# Side-chain changes in a nanobody designed against a Gcp-like protein

The starting design is a 119-residue nanobody that lies against a mostly helical face of the Gcp-like domain-containing protein of Caldibacillus debilis. All structures and binding outcomes described here are computed predictions, not measurements.

Target: MNILAIDTSTEIMGIGLINGEKVLGEYMTNIKRTHSVRVLAAVRELLDDCRVTLPEINKVVVTSGPGSYTGLRIGITIAKTLAWTMNIPLSGVSTLQVMAASGGKNFGGFIAPVIDARRGNIYSGLYRWNAAGKPEPVLEDRHVSAKEWAERLSRYSEQILFLGYDAAKHEQTFAEVLGERALFGSLTDHLIRPAELARLGMEAPDADVHSFTPSYLRLAEAEAKWREKNG

Starting design: EVKLVESGGGLVQPGGSLRLSCAASGFTYKTILSGWYRQTPGKQRDLVADITVFGDTEYGDSVKGRFTISRDNTKNTVYLQMNSLKPEDTAVYYCARFLRISGKIELYWGQGTQVTVSS

Folding the sequences together gives this model.
Amino acid sequence: MNILAIDTSTEIMGIGLINGEKVLGEYMTNIKRTHSVRVLAAVRELLDDCRVTLPEINKVVVTSGPGSYTGLRIGITIAKTLAWTMNIPLSGVSTLQVMAASGGKNFGGFIAPVIDARRGNIYSGLYRWNAAGKPEPVLEDRHVSAKEWAERLSRYSEQILFLGYDAAKHEQTFAEVLGERALFGSLTDHLIRPAELARLGMEAPDADVHSFTPSYLRLAEAEAKWREKNG
Amino acid sequence: EVKLVESGGGLVQPGGSLRLSCAASGFTYKTILSGWYRQTPGKQRDLVADITVFGDTEYGDSVKGRFTISRDNTKNTVYLQMNSLKPEDTAVYYCARFLRISGKIELYWGQGTQVTVSS
């Protein structure tokens, strides 16, 4: 079963291909200005190198968010187009969950992937490895200030591994509140592995190709606050 | 054989408009992505606009609000409407298409059409 994964949710463009037994290939670049042409060219190159044709692909998996508005739209649009042209399933996976799976493998404490949302805010969630070898949410993905998040996480005694290239922007805030329990990933821990995206999406629920849209946590938060205030 | 032919380029004064066309022939498979790119001498090709089979569009930052990509599937043609042209829009404009052909993704480029914006 061949799973094609596409991630353009951050600065990193990632294309992955797995066959359910092994990783056939990954192509990752951290060069700004990802466009649909580059994504499709990368897919073509990876498939050619792996000697896999389009009819042999059984599922497309894409990061659904959070992330850059433009980046998410490009990746999701291409993934929808490919799934539609091949008449195969499409699934979305949380960017934060894939970050946790990519850099937080076998970490014994909690994993908090971080994407900067400007003005002191972040997108983050809290994850822990389960017995099945997947990062499961302990706290749901959310849009929140880095300070408020650090204070929420201070309730735990476990070490917390922060992941993502943007985590460094908030390192002082996390370290001030959490002290030595705040750990930060190294250079290669921050990559989103497209093979991990494919693995997580293999058994994920199928999405409706025509209606699939990015998960914009900021919009969901605003709606939830409105309902809390008015409900 | 797939062939892409651009037309509609030329010389225009600043503030003017042009409409580029890209007609495709010689293929029987669906287009995945159609786009317009431009190149000045010594520079890389830059994205101007692209459009997917679902009609989703993407524009380069410098052309947003001034250029519009569209397509006519019955004529197998992609258009670029260029309004409020500026001297910095001067370039060779190339059309490109990603096609599904024989179980593969194939990329085709046109020969290019010159657009010159000057007084």

Numbering is sequential along each chain and follows no antibody scheme. The nanobody's first binding loop, CDR1, rests on the target around L40 and T81. CDR2 follows the target helix from R73 to W84 and reaches H35 and S36, while CDR3 spans target V37 to L54.

1. The first variant carries E58T and L107R. Binder E58 hydrogen-bonds to target H35 and S36 and touches I74, while L107 grazes target R44. Swapping in the pair is predicted to leave a far weaker binder, with no reliable placement on the target. Threonine may be too short to keep the hydrogen bonds, and arginine may repel R44.

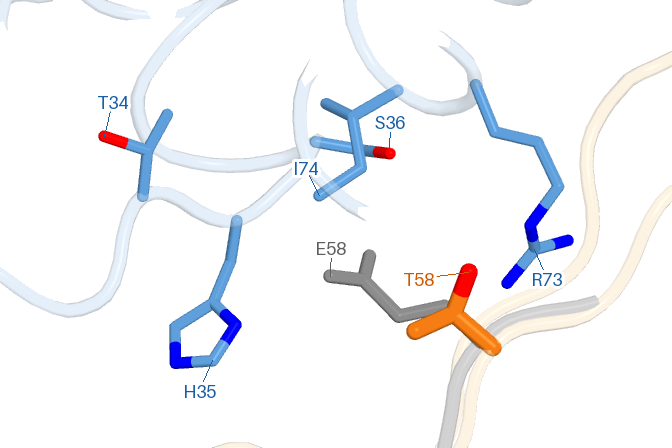
E58T is overlaid on the earlier pose near target H35, S36 and I74, with the old side chain gray, the new one orange and target residues blue. The close-ups each come from a single predicted structure, whose polar contacts are dashed; a bond that most other predictions lack is treated as absent in the text.

2. I32L and R100K are made on the starting design. Binder I32 touches target L40 and T81; R100 touches target L54 and hydrogen-bonds to the T85 backbone. With these changes, predicted binding stays where it was. L32 meets target T81 and T85, K100 keeps only the L54 contact, and binder I105 gains a backbone hydrogen bond to target R44. Gains and losses may cancel, and neither change is kept.

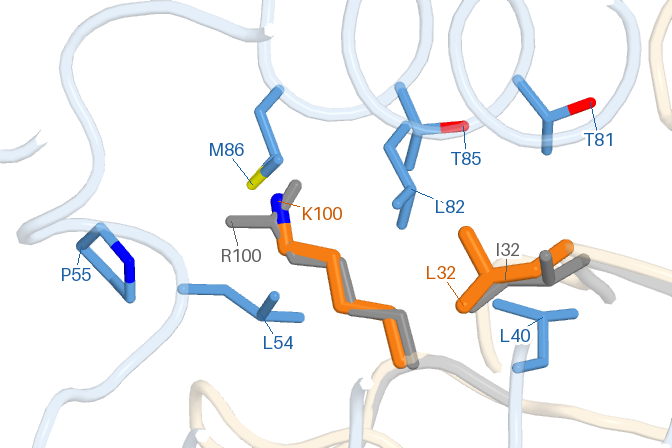
I32L and R100K are shown with target L40, L54, T81 and T85.

3. I32D alters the same contact with target L40 and T81, while D56Y replaces an aspartate resting on target T77. The computed verdict is a severely impaired binder. No dependable pose emerges, plausibly because burying a charge beside L40 is costly, although the bulky tyrosine may contribute.

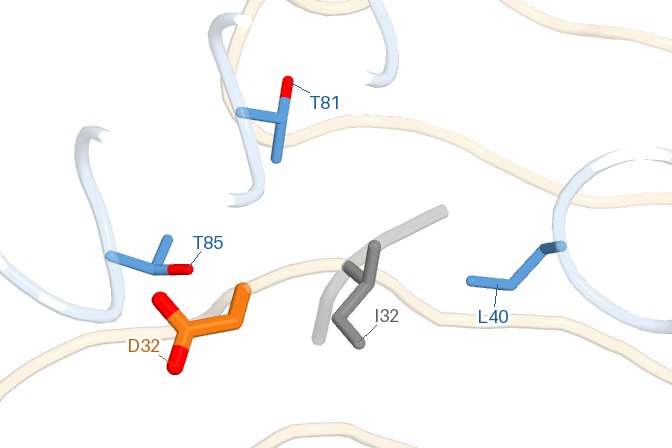
I32D is shown with target L40, T81 and T85.

4. I32T is paired with F98N, which replaces a ring lying on target V37, L40 and A41. Binding is expected to fall sharply relative to the current lead, and the binder's position becomes uncertain. Both old residues cover target L40, so two polar replacements probably leave this hydrophobic patch poorly matched.

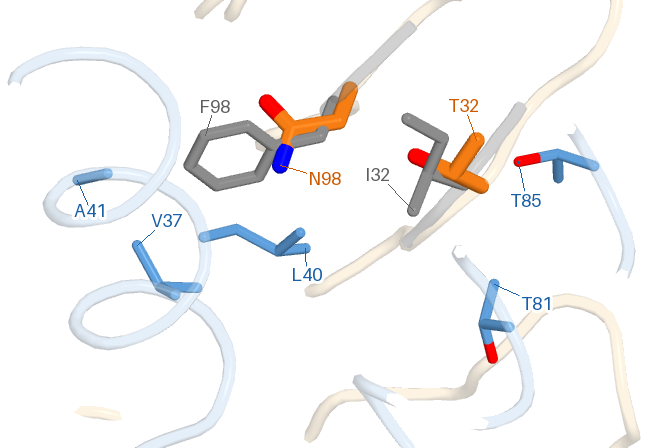
F98N and I32T are overlaid on the earlier pose near target V37, L40, A41 and T81.

5. E106W and L107N alter CDR3, where E106 has no steady target contact and L107 only brushes target R44. Against the current lead, the variant is predicted to bind far more weakly, without a trustworthy pose. Such sparse contacts do not explain the loss; the loop's shape may depend on these residues.

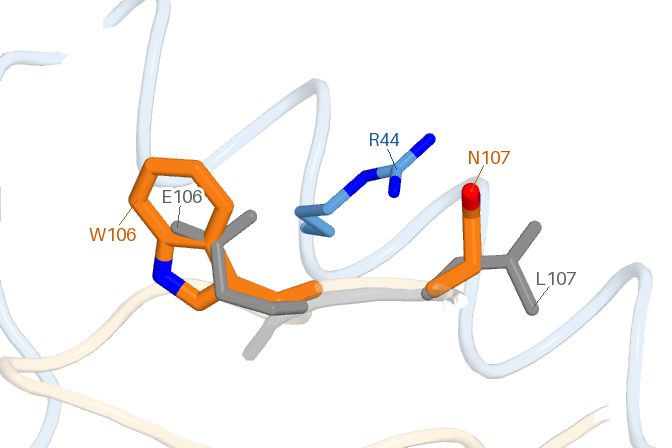
E106W and L107N are overlaid on the earlier pose beside target R44.

6. I32L returns with F54L, which replaces a CDR2 ring touching target K80, T81, W84 and H210. The pair is expected to strengthen the complex greatly, and it becomes the current lead. Binder L32 meets target T81 and T85, and binder L54 retains target K80 and W84. Since I32L brings no gain alongside R100K, a better fit of leucine at 54 is plausible, though neither change is tested alone.

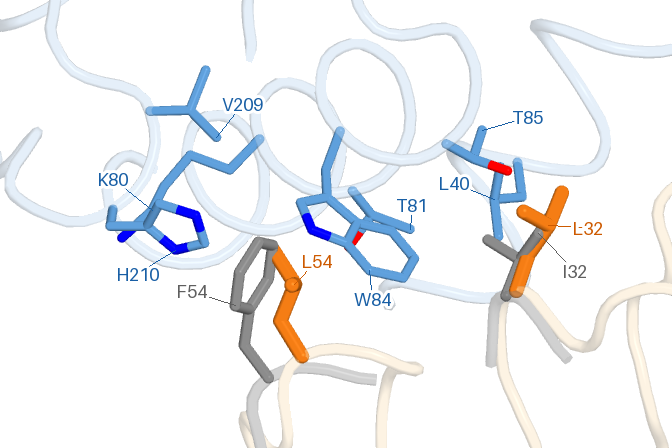
F54L and I32L are shown with target K80, T81, W84 and T85.

7. R100Q replaces the arginine touching target L54 and the T85 backbone, and I101V shortens a residue with no lasting contact. Introducing both is predicted to leave an equally good binder, so the lead stands. Q100 still touches L54, but the T85 hydrogen bond disappears, as does a salt bridge from binder D61 to target R33. Neither link seems essential.

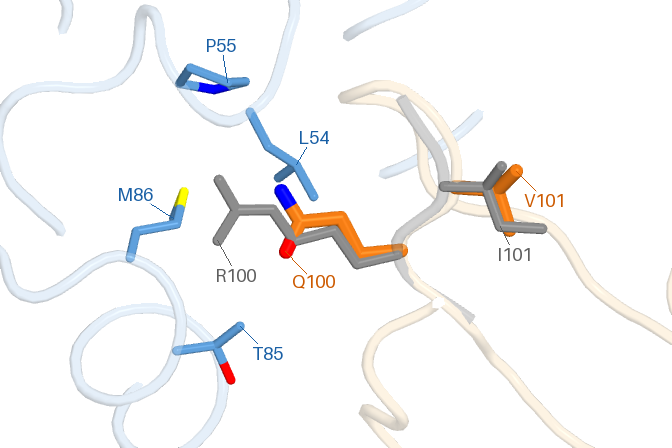
R100Q and I101V are shown with target L54, P55, T85 and M86.

8. L32Y enlarges the side chain on target T81 and T85, while L54A trims the one on target K80 and W84. Here, modelled binding gets much worse, and no convincing pose is found. Tyrosine may crowd the helix, and alanine is probably too small to cover W84.

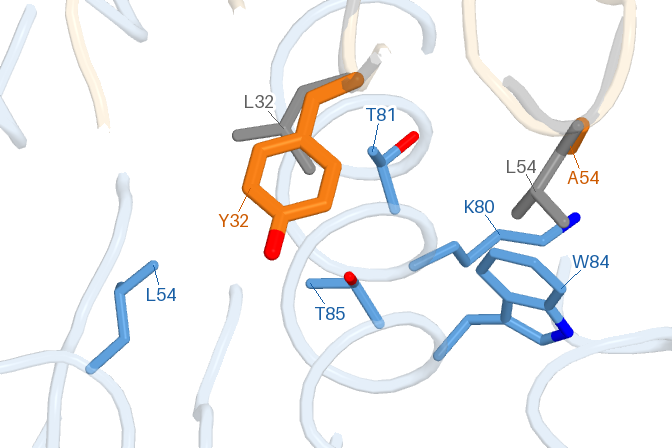
L32Y and L54A are overlaid on the earlier pose near target K80, T81, W84 and T85.

9. R100L revisits the contact with target L54 and T85, while S102N changes a residue with no steady partner. The prediction is an improved binder, and both changes carry forward. L100 touches target L54, binder L32 gains target L40, and binder T52 leaves target T77. Leucine probably suits its nonpolar neighbour better than arginine, lysine or glutamine, although N102 may also contribute.

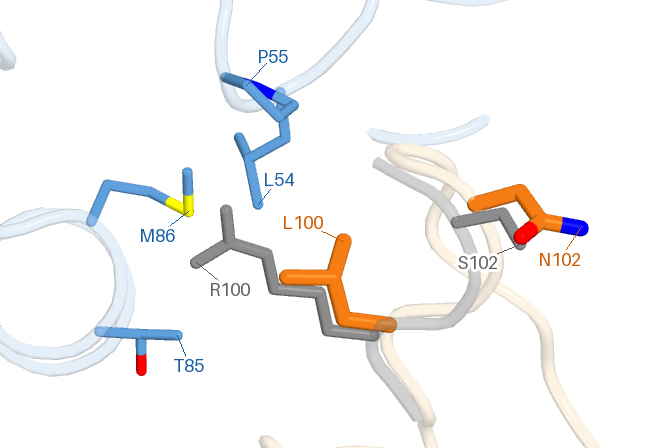
R100L and S102N are shown with target L54, P55, T85 and M86.

10. D50L changes a residue skimming target S36 and V37, and E58F replaces the glutamate hydrogen-bonded to target S36. Binding is expected to decrease relative to the current lead. L50 remains marginal, and F58 lies on target R73, I74 and T77, while binder L33 and L47 lose target S36 and H35, respectively. The added packing apparently cannot replace the glutamate's hydrogen bonds.

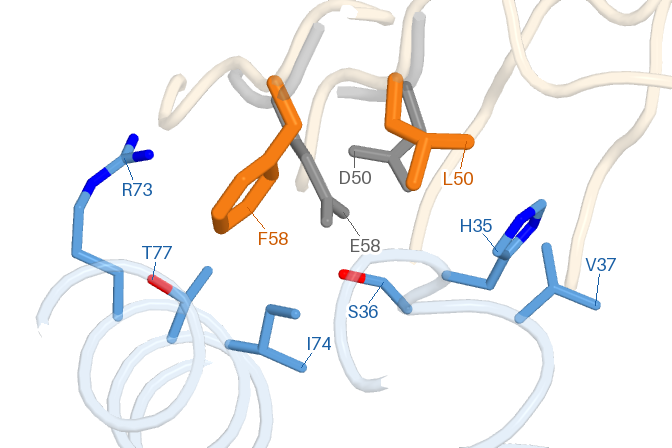
E58F and D50L are shown with target H35, S36, R73, I74 and T77.

11. Y29F changes a residue without persistent contact, and K104R a lysine that just reaches target D48. Variant and current lead are predicted to bind about equally, so neither change is kept. F29 stays unengaged, while R104 forms a salt bridge with D48, whose benefit may be offset by the cost of shedding water.

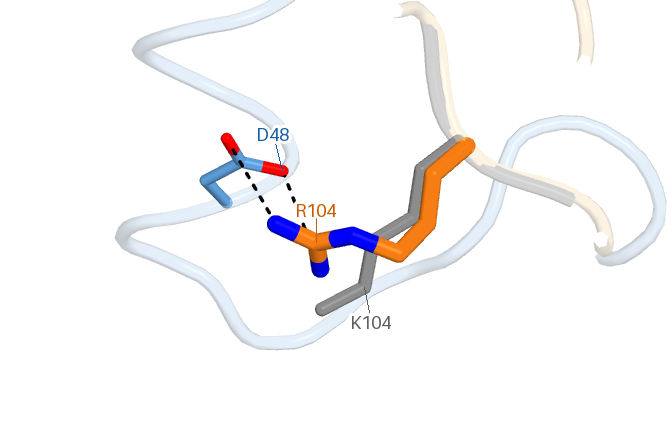
K104R is shown with target D48.

12. V53W enlarges a residue on target W84, and T57N alters one whose backbone hydrogen-bonds to target R73. The pair is expected to weaken the complex. N57 keeps that bond, but W53 only grazes target T81, W84 and T85. Binder T52 and L54 gain helix contacts while L32 loses target L40, suggesting that the large ring shifts the binder's seating.

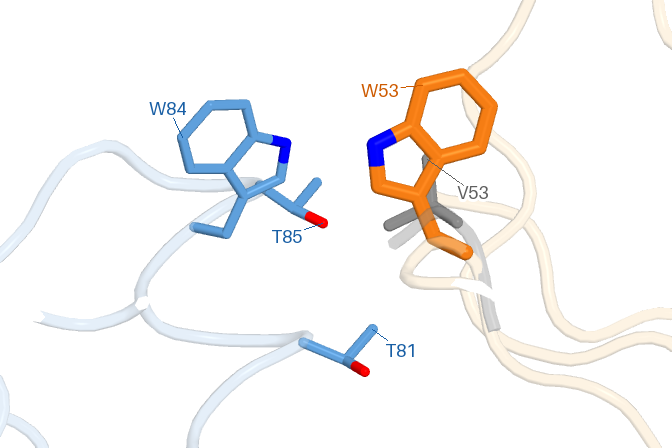
V53W is shown with target T81, W84 and T85.

13. T28S, at a position lacking steady contact, accompanies L100F, which replaces the leucine on target L54. Making both changes is predicted to leave a comparable binder, and the lead is unchanged. F100 additionally reaches target P55 and M86, but binder T57 loses its bond to target R73. Leucine may already supply enough nonpolar surface here.

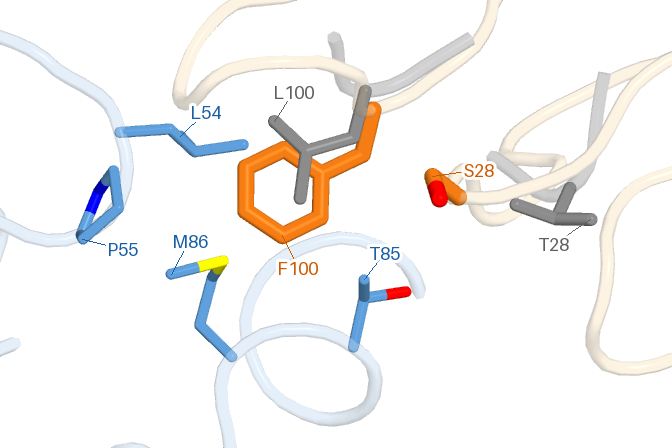
L100F and T28S are shown with target L54, P55 and M86.

14. T28G removes that noncontacting threonine side chain, and K104R again replaces the lysine near target D48. With this pair, predicted binding gets better, and the variant becomes the current lead. G28 has no steady contact and R104 only brushes D48, but binder L32 gains target L82. Glycine may let CDR1 settle differently, since neither K104R nor T28S brings a gain in its earlier pairing, but the cause is not isolated.

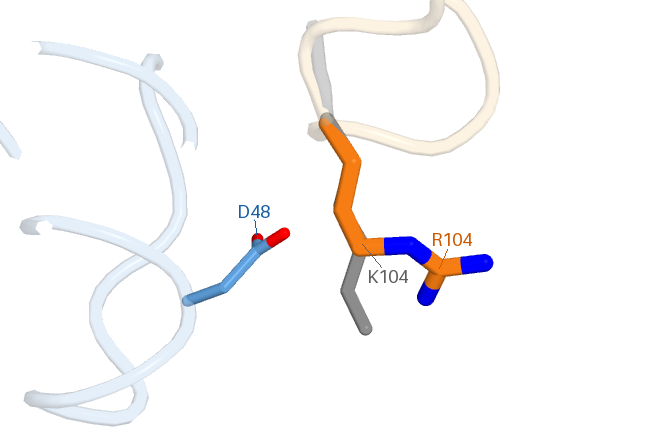
K104R is shown beside target D48.

15. L33F replaces a leucine on target S36, V37 and L40, and F98I the ring on target V37, L40 and A41. The modelled result is an impaired binder. F33 leaves V37 and reaches target T77, I78 and T81, while I98 loses A41. Binder L32 also loses target L40 and L82, so relocating the aromatic bulk probably disturbs the central packing.

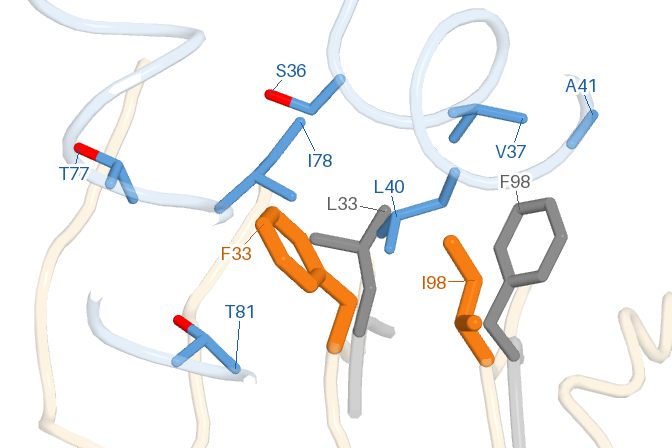
L33F and F98I are shown with target V37, L40, A41, I78 and T81.

16. L54H changes the binder's contact with target K80 and W84, and F98V shrinks its cover over target V37, L40 and A41. Binding is expected to drop below that of the current lead. H54 adds hydrogen bonds to target T81, but V98 retains only L40, and binder L32 and E58 both lose contacts. The new bonds seem not to repay the lost packing.

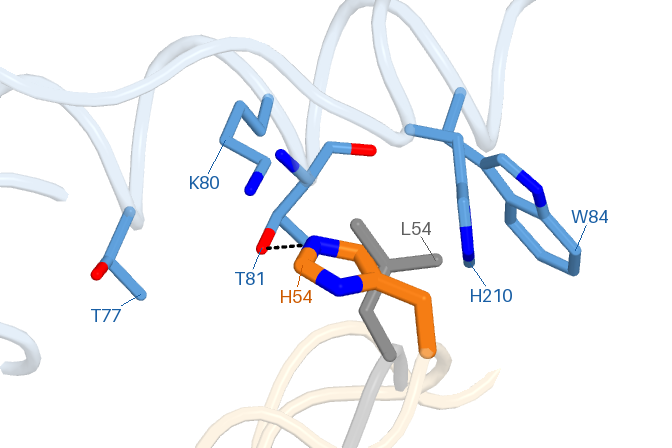
L54H is shown with target K80, T81 and W84.

17. L32V and L54V shorten two binder leucines, one on target L40, T81, L82 and T85, the other on target K80 and W84. Compared with the current lead, the variant is predicted to bind far more weakly. V32 keeps only L40 and V54 only W84. Valine probably lacks the reach for one or both sites, and a new salt bridge from binder D56 to target K80 does not compensate.

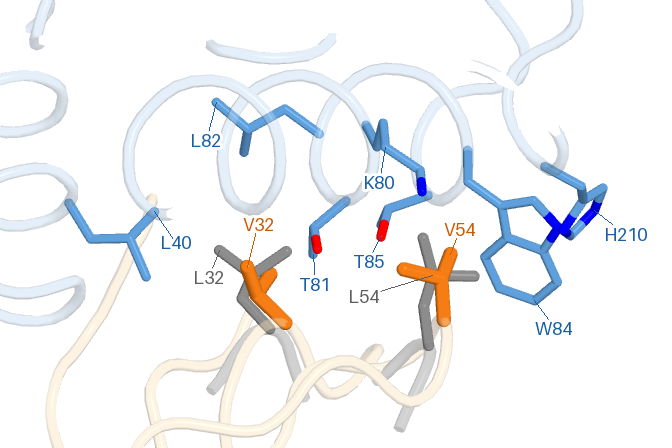
L32V and L54V are shown with target L40, K80, T81, L82 and W84.

The best design overall is variant 14, which carries T28G, I32L, F54L, R100L, S102N and K104R and is predicted to bind far better than the start.

Final design: EVKLVESGGGLVQPGGSLRLSCAASGFGYKTLLSGWYRQTPGKQRDLVADITVLGDTEYGDSVKGRFTISRDNTKNTVYLQMNSLKPEDTAVYYCARFLLINGRIELYWGQGTQVTVSS

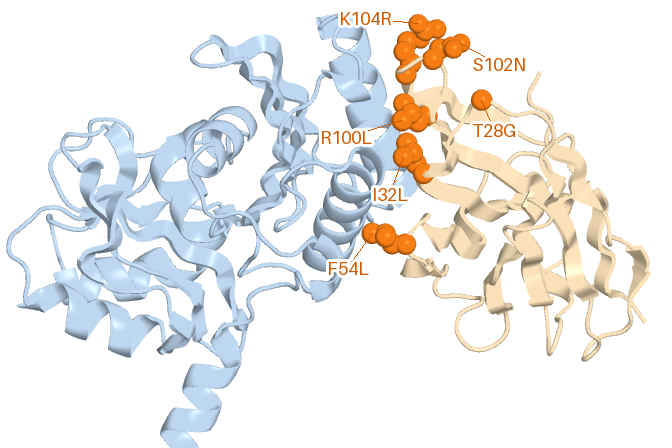
The final complex is shown with the target pale blue, the binder pale orange and side chains that differ from the start as orange spheres.

Because changes come in pairs, preferences at single positions remain inferences. The predictions favor a closely fitted hydrophobic centre: binder L32 against target L40, T81, L82 and T85, binder L33 and F98 over target V37 and L40, and binder V53 and L54 on target W84. They also favor leucine or phenylalanine at binder position 100, facing target L54, and glutamate at 58 to hydrogen-bond with target H35 and S36.

The predictions disfavor polar, shorter or aromatic residues at binder position 32, small ones at 54, large rings at 33 or 53, and loss of E58 or F98. They also caution against replacing binder E106 and L107 together. Across these variants, well-sized nonpolar side chains appear to matter more than added salt bridges.